Reshaping a minibinder for a SnoaL-like protein

The target is a SnoaL-like domain-containing protein from Sphingomonadaceae.

Target sequence: MTVSGLTDREQIYDLKVRYGRAVDTYDTDLMRSCFTEGATWRYDPIGGEGQLMRGWDEFSIFWAQMQEPMQCTHQFTNFTFDIQGDDAAYSCLLLAQHWPRDADFAGGKVPLFTVGGRYDSRARRTKSGWRIYEHRETTLWECGEAGAIWGQSG

Starting binder: DEPELLEEFEELLEEFFERHDFGGGSFFFIVMNIFALLIKFLFKDDVDDDELEELIELLIRYFKDKGARGVEEVEYSLERFLRNFKKFKERR

Structure prediction before any mutation:
Amino acid sequence: MTVSGLTDREQIYDLKVRYGRAVDTYDTDLMRSCFTEGATWRYDPIGGEGQLMRGWDEFSIFWAQMQEPMQCTHQFTNFTFDIQGDDAAYSCLLLAQHWPRDADFAGGKVPLFTVGGRYDSRARRTKSGWRIYEHRETTLWECGEAGAIWGQSG
Amino acid sequence: DEPELLEEFEELLEEFFERHDFGGGSFFFIVMNIFALLIKFLFKDDVDDDELEELIELLIRYFKDKGARGVEEVEYSLERFLRNFKKFKERR
Repeated sequence: MTVSGLTDREQIYDLKVRYGRAVDTYDTDLMRSCFTEGATWRYDPIGGEGQLMRGWDEFSIFWAQMQEPMQCTHQFTNFTFDIQGDDAAYSCLLLAQHWPRDADFAGGKVPLFTVGGRYDSRARRTKSGWRIYEHRETTLWECGEAGAIWGQSG
Repeated sequence: DEPELLEEFEELLEEFFERHDFGGGSFFFIVMNIFALLIKFLFKDDVDDDELEELIELLIRYFKDKGARGVEEVEYSLERFLRNFKKFKERR
């Protein structure tokens, strides 16, 4: 069954694209629109397991902390979907580039930080469309100068 | 002022550092997961500003004692976290 001419697979893909646009433009309202009210977030580091955040209030502090000093682009590829009625699991690969928010590309070298990762997430159909309720990103590799972005005096 | 609060947090830090190699570890790991741990802990109680500052000082001391690289970068990031958490409380 389709809604607005899109399959469920296409709608979940569009949901992830909206998430990417929200993170890349630091659009807090758009980011919140991607998730259910009681969603969880977990960011697993290389070789470990990350801490779980529950609900928007917890995530919003983390979100501001991560986004304030940076700009970024997020690219998603190699999607898989397991859609069962109103519930879905999906995965995709991530290539994300980060740099300082006040970077002057015309003025010289800009420190970069790159993450290669994988999302393994769950979404559900709500009255407002598909929403993510379990958000898990695993870092598979990283390189660059994270400290130049997140470890600078304000 | 909660000696039990600080002790609980220190136990969480010990467990966290035991599971991860921080000697040459990525600052990104610190940003992503130490802040998530701190957020989780701060939502446990109605922590006042003095208690929050004590938790931050404990965390900084823990990084120094473990010989972690990037302690200054961690301190700057924690100062930003403090500001963001205070803004969150003011909006609530």

All structures and binding outcomes here are predicted by computation, not measured in a laboratory.

Problem. The starting binder is the first incumbent, the design to beat. Its Ile39 touches target Glu58, Ile61 and Phe62, and its Phe88 touches target Asp57 and Ile61. What happens to binding when it carries I39Q+F88L?

Solution. Binding probably deteriorates. Leu88 keeps both partners, while Gln39 hydrogen-bonds to the backbone of target Glu58 but loses Phe62. A polar amide may suit this greasy patch poorly, though either swap could be responsible.

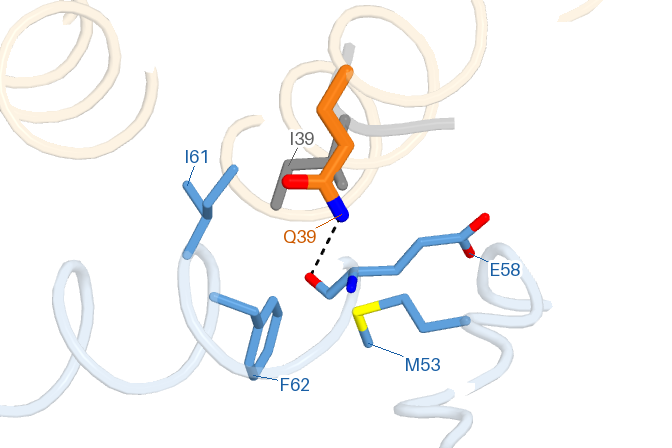
I39Q, with the old side chain gray, the new one orange, and target Met53, Glu58, Ile61 and Phe62 blue. Each close-up shows one of several predicted models, with close polar atoms joined by dashes; the description keeps to bonds found in a majority of the models.

Problem. Binder Phe27 rests against target Ala146, Gly147, Trp150 and Gly151, and binder Phe88 against target Asp57 and Ile61. If F27H+F88I were made, would binding suffer?

Solution. Yes, it is predicted to suffer. His27 finds no lasting partner, and Ile88 retains only target Ile61. Reduced hydrophobic contact is a plausible cause, but the two effects cannot be separated.

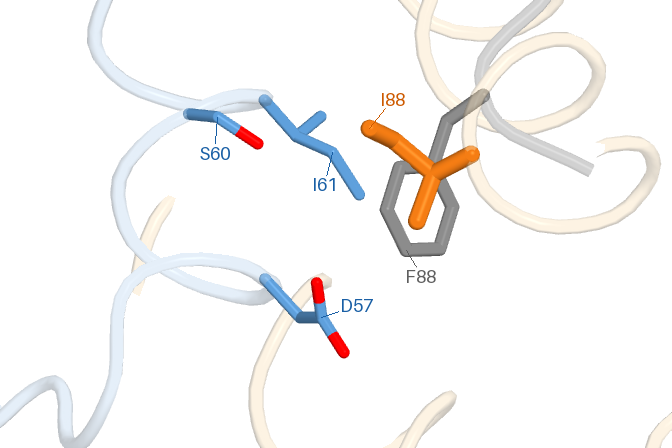
F88I beside target Asp57, Ser60 and Ile61.

Problem. Does F27Y alone, adding a hydroxyl to the binder ring beside target Trp150, weaken binding?

Solution. No, predicted binding looks unaffected, and the incumbent stays. Tyr27 leaves the old patch and only grazes target Glu142, while binder Phe28 picks up target Ala146. The original ring's contacts therefore seem dispensable or replaceable.

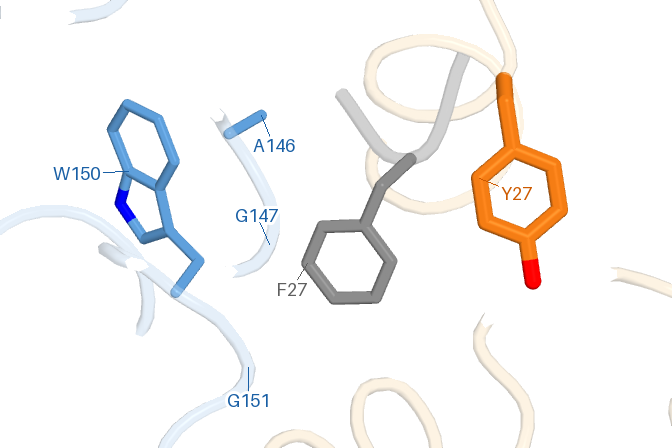
F27Y with target Ala146, Gly147, Trp150 and Gly151.

Problem. Binder Ser77 hydrogen-bonds to the backbone of target Trp150 and, through its own backbone, to target Gln65. Does S77D strengthen or weaken the complex?

Solution. It weakens the modelled complex. Asp77 keeps the link to target Gln65 but merely leans on Trp150. The likely reason is that serine can donate a hydrogen bond to a backbone carbonyl, whereas charged aspartate cannot.

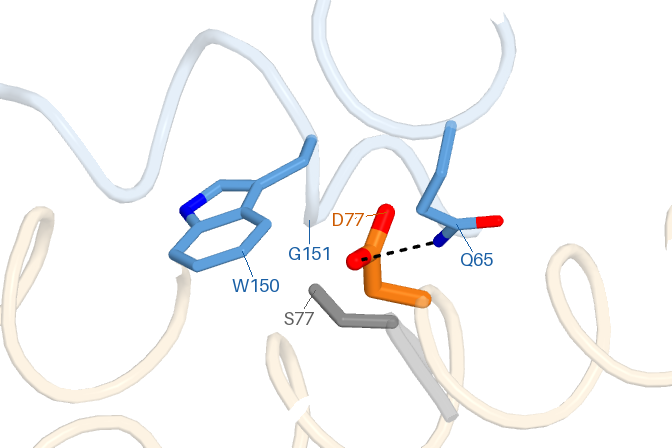
S77D near target Gln65, Trp150 and Gly151.

Problem. Binder Phe29 touches target Pro45, and binder Leu37 touches target Gln51. What happens to binding with F29I+L37Q?

Solution. It probably deteriorates. Ile29 reaches target Tyr43, Asp44, Pro45 and Thr139, and Gln37 hydrogen-bonds to target Gln51. However, binder Ser26 loses its bond to target Glu142. The added contacts do not explain the decline.

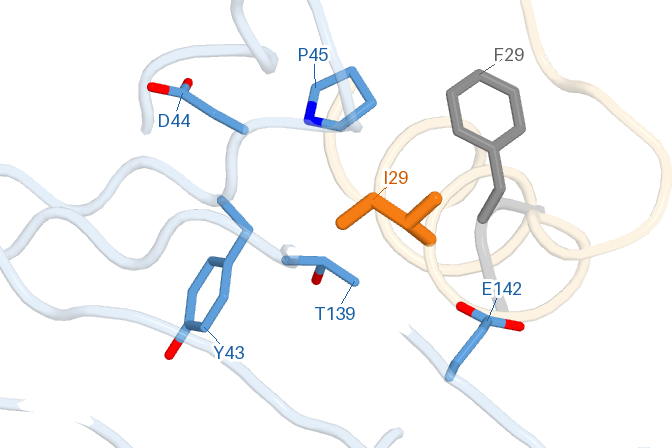
F29I among target Tyr43, Asp44, Pro45, Thr139 and Glu142.

Problem. Binder Arg19 brushes target Glu49 and Gln51, while binder Glu73 lies against target Gly147 and Gly151. If R19Y+E73H were made, would binding suffer?

Solution. No, it is expected to hold steady, so the incumbent remains. Tyr19 has no stable contact, and His73 keeps both glycines while adding a hydrogen bond to the backbone of target Gly151. The swaps may each matter little, or may offset each other.

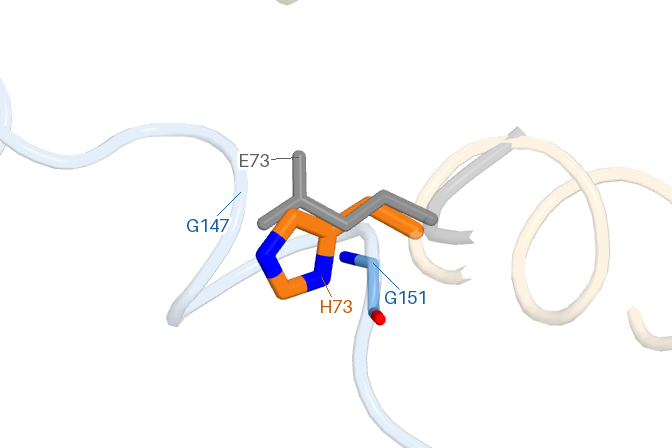
E73H beside target Gly147 and Gly151.

Problem. Binder Phe35 and Leu37 sit against target Gln65 and Gln51, respectively. Does F35H+L37N weaken binding?

Solution. Yes, according to the prediction. Both new residues keep their partners, and His35 adds a hydrogen bond to target Gln65. That bond may not repay the cost of drawing two more polar side chains out of water.

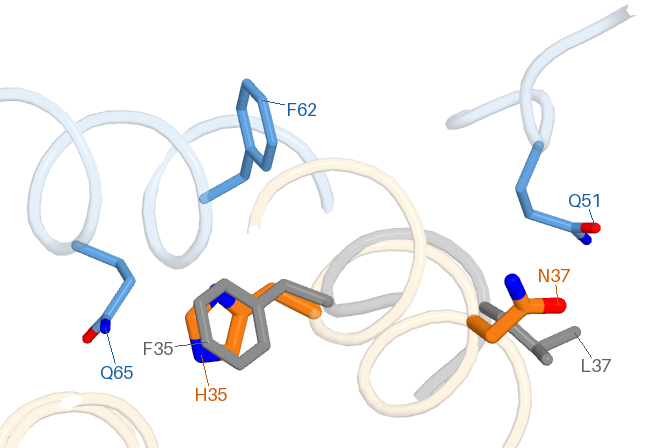
F35H+L37N with target Gln51, Phe62 and Gln65.

Problem. Binder Phe27 meets the patch around target Trp150, and binder Phe88 meets target Asp57 and Ile61. Does F27N+F88S strengthen or weaken the complex?

Solution. It is predicted to weaken it. Neither small polar residue holds a contact with the target. Since the F27Y variant sheds the same Phe27 contacts without evident cost, suspicion leans toward position 88, though position 27 may still need a large ring.

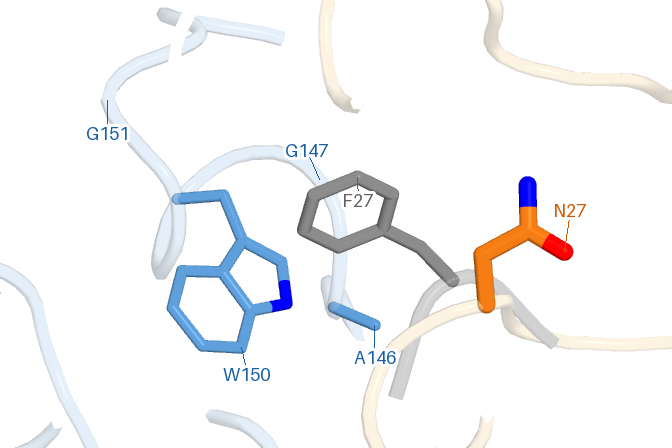
F27N with target Ala146, Gly147, Trp150 and Gly151.

Problem. Binder Gly25, in a loop, has no regular target partner, and Phe29, early in the binder's second helix, touches target Pro45. What happens to binding with G25N+F29T?

Solution. Binding probably improves, and this variant becomes the incumbent. Thr29 keeps target Pro45 and hydrogen-bonds to target Glu142, while Asn25 skims target Pro45 and Ile46. A hydroxyl facing a carboxylate plausibly helps, as might a less flexible loop, but neither swap is tested alone.

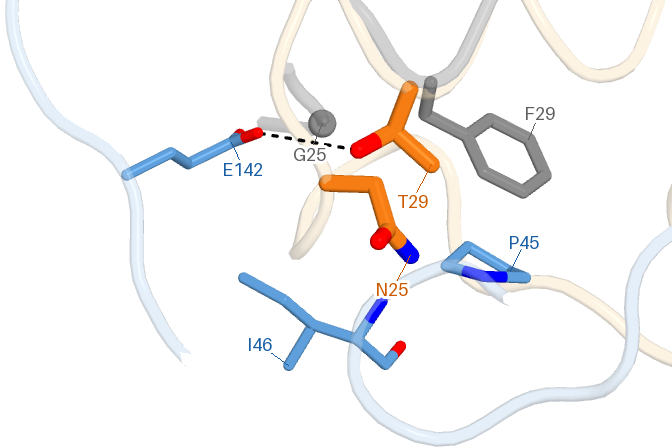
G25N+F29T near target Pro45, Ile46 and Glu142.

Problem. In the new incumbent, Ile39 still touches target Glu58, Ile61 and Phe62, and Phe88 touches target Asp57 and Ile61. If I39E+F88Y were made, would binding suffer?

Solution. Yes, predicted binding suffers badly. Glu39 hydrogen-bonds to the backbone of target Phe62, and Tyr88 to target Asp57, but binder Asn84 loses its bond to target Gln65. A negative charge between hydrophobic residues and target Glu58 is a likely liability, although the tyrosine may contribute.

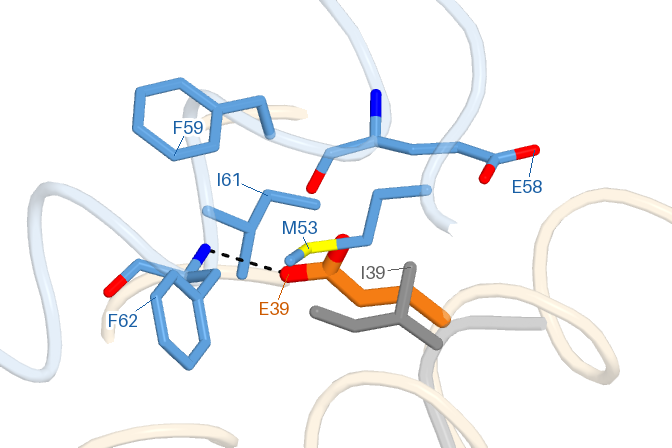
I39E among target Met53, Glu58, Phe59, Ile61 and Phe62.

Problem. Ala36, midway along the binder's second helix, touches target Gln51 and Met53. Does A36V weaken binding?

Solution. No, it strengthens computed binding and joins G25N+F29T in the incumbent. Val36 keeps both partners and reaches target Phe62, probably filling spare hydrophobic space. Farther off, binder Ser26 shifts from target Glu142 to Pro45 and Ile46.

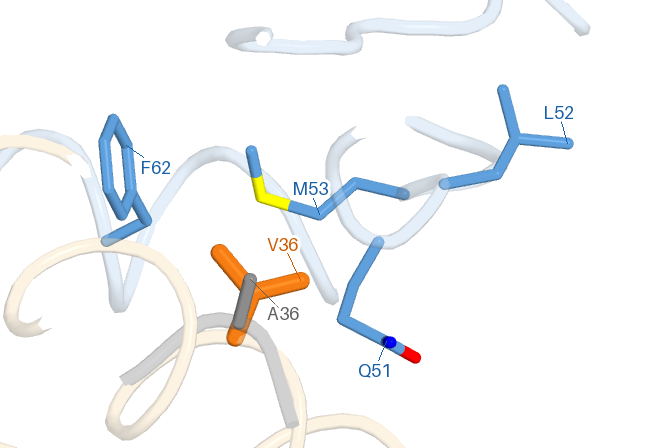
A36V beside target Gln51, Leu52, Met53 and Phe62.

Problem. Binder Lys40 makes only glancing contact with target Gln51, Leu52 and Glu58. Does K40V strengthen or weaken the complex?

Solution. It weakens the predicted complex. Val40 grazes the same residues, so local contacts offer little explanation, though binder Ser77 loses its bond to target Trp150. Lysine may help by attracting target Glu58, and it generally suits a helix better than valine.

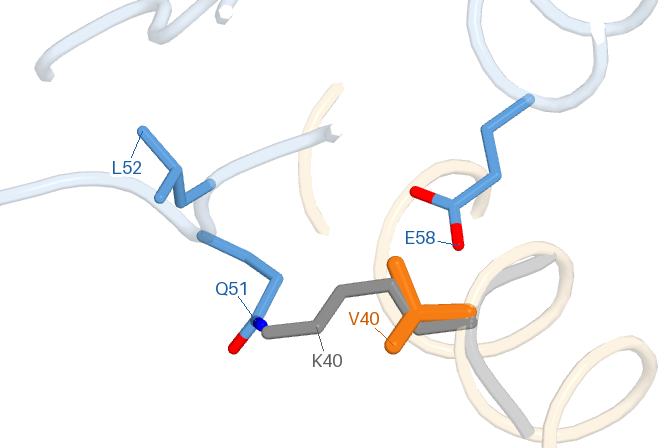
K40V near target Gln51, Leu52 and Glu58.

Problem. Binder Leu6, in the first helix, has no persistent target contact, whereas binder Phe43 covers target Asp57, Glu58 and Ile61. What happens to binding with L6M+F43V?

Solution. It probably deteriorates. Met6 is likewise unengaged, and Val43 reaches only target Glu58. Valine seems too short to replace the ring, although an effect of Met6 on the fold cannot be excluded.

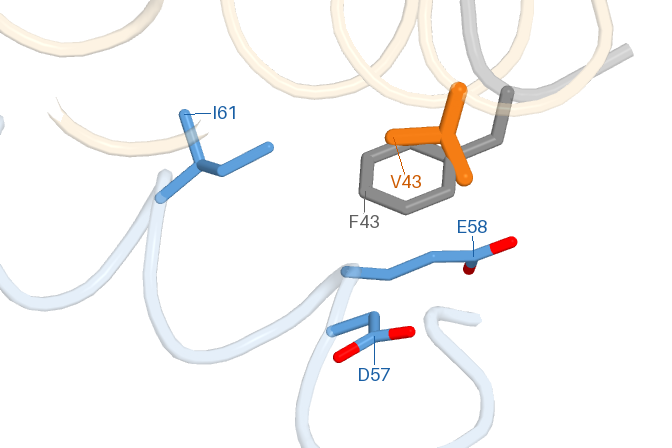
F43V beside target Asp57, Glu58 and Ile61.

Problem. Binder Phe16, also in the first helix, just brushes target Gln51. If F16V were made, would binding suffer?

Solution. Yes, it is expected to. Val16 loses that contact, and binder Ser26 lets go of target Pro45 and Ile46. The ring may brace the binder's own structure and so support the interface indirectly.

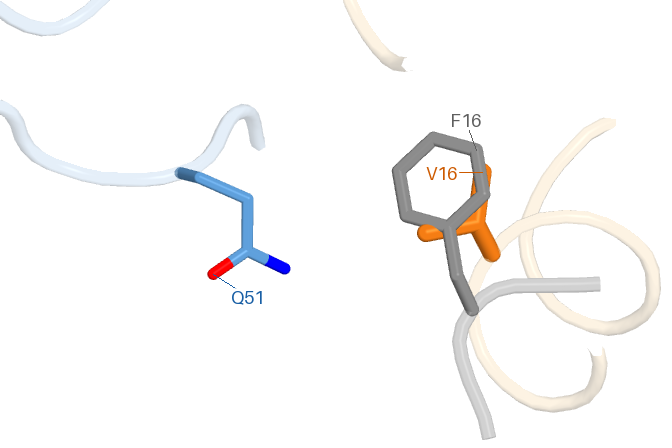
F16V with target Gln51.

Problem. Binder Lys40 skims target Gln51, Leu52 and Glu58, and binder Phe85, in the fourth helix, presses on target Ile61. Does K40E+F85V weaken binding?

Solution. Yes, in the model it does. Glu40 grazes only target Gln51, and Val85 scarcely reaches target Ile61. Repulsion from target Glu58 and thinner hydrophobic cover could both contribute.

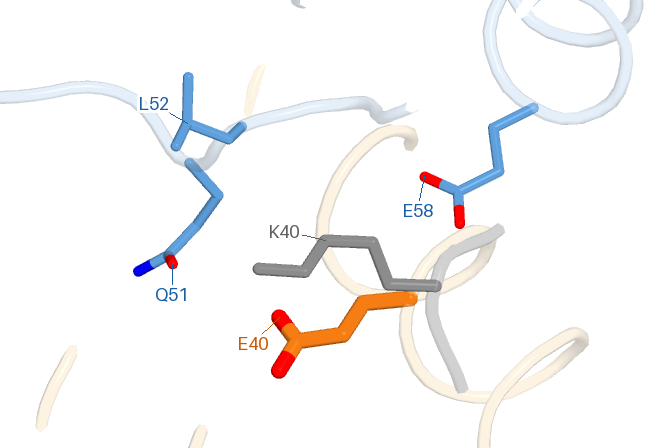
K40E near target Gln51, Leu52 and Glu58.

Problem. Binder Asn33 hydrogen-bonds to the target backbone at Tyr43 and Gln51 and touches Gly50. Binder Glu73 meets target Gly147 and Gly151. Does N33D+E73T strengthen or weaken the complex?

Solution. It is computed to weaken it. Asp33 loses those bonds, and Thr73 keeps only target Gly151. Aspartate lacks asparagine's hydrogen-bond donor, a likely cause that this paired variant cannot isolate.

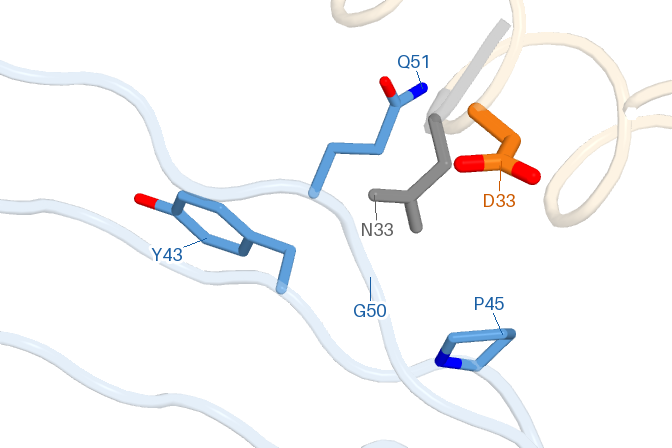
N33D among target Tyr43, Pro45, Gly50 and Gln51.

Problem. Binder Ser26 touches target Pro45 and Ile46, hydrogen-bonding to the latter's backbone. Binder Thr29 touches target Pro45 and hydrogen-bonds to target Thr139 and Glu142. What happens to binding with S26A+T29I?

Solution. Predicted binding deteriorates sharply. Ala26 rests on target Glu142, and Ile29 spreads over target Tyr43, Asp44, Pro45 and Thr139, but neither forms a hydrogen bond. Removing both hydroxyls apparently costs more than the nonpolar contact returns.

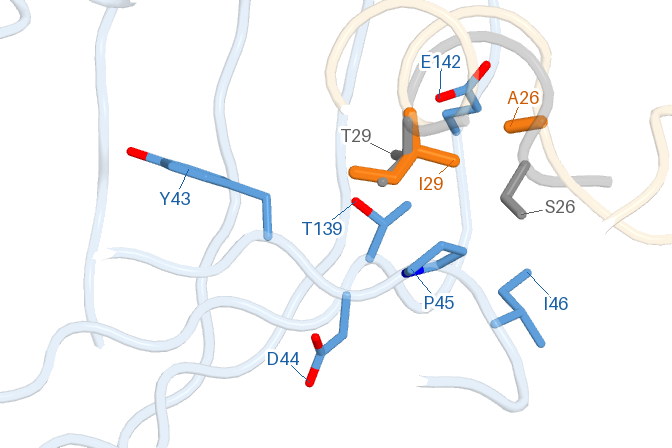
S26A+T29I with target Tyr43, Asp44, Pro45, Ile46, Thr139 and Glu142.

The best design overall carries G25N+F29T+A36V. It is predicted to bind far better than the starting binder, and its interface is modelled with confidence.

Final binder: DEPELLEEFEELLEEFFERHDFGGNSFFTIVMNIFVLLIKFLFKDDVDDDELEELIELLIRYFKDKGARGVEEVEYSLERFLRNFKKFKERR

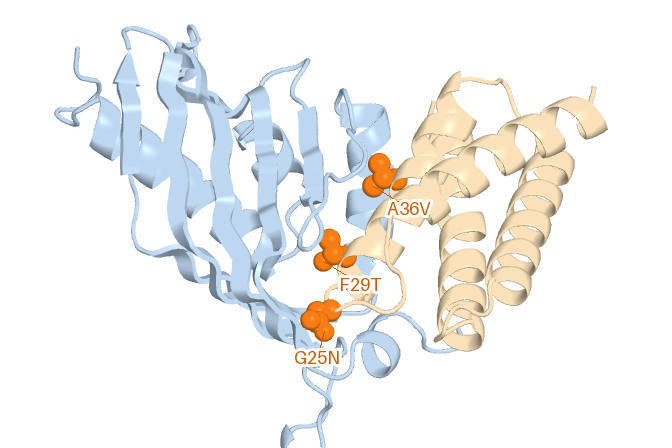
The whole final complex, with the target pale blue, the binder pale orange and the side chains changed from the start as orange spheres.

Against this target, the predictions favor a hydrophobic face built from the binder's second and fourth helices. Binder Phe28 and Met32 meet the region around target Met66, Val36 and Ile39 reach target Phe62, and Phe43, Phe81, Phe85 and Phe88 gather around target Ile61. Valine in place of alanine at binder position 36 is the one gain traced to a single swap.

Around that face, they favor small, neutral hydrogen-bond donors: binder Thr29 facing target Thr139 and Glu142, and binder Ser26, Asn33 and Ser77 facing the target backbone. Binder Asn25 comes along with Thr29, and binder Phe16 and Lys40 appear worth keeping despite their light contact.

The predictions disfavor aspartate at binder position 77 and valine at 16 or 40. On the less certain evidence of paired swaps, they also disfavor polar residues at 35, 37 and 39, acids at 33 and 40, isoleucine at 29, and smaller replacements for the rings at 43, 85 and 88.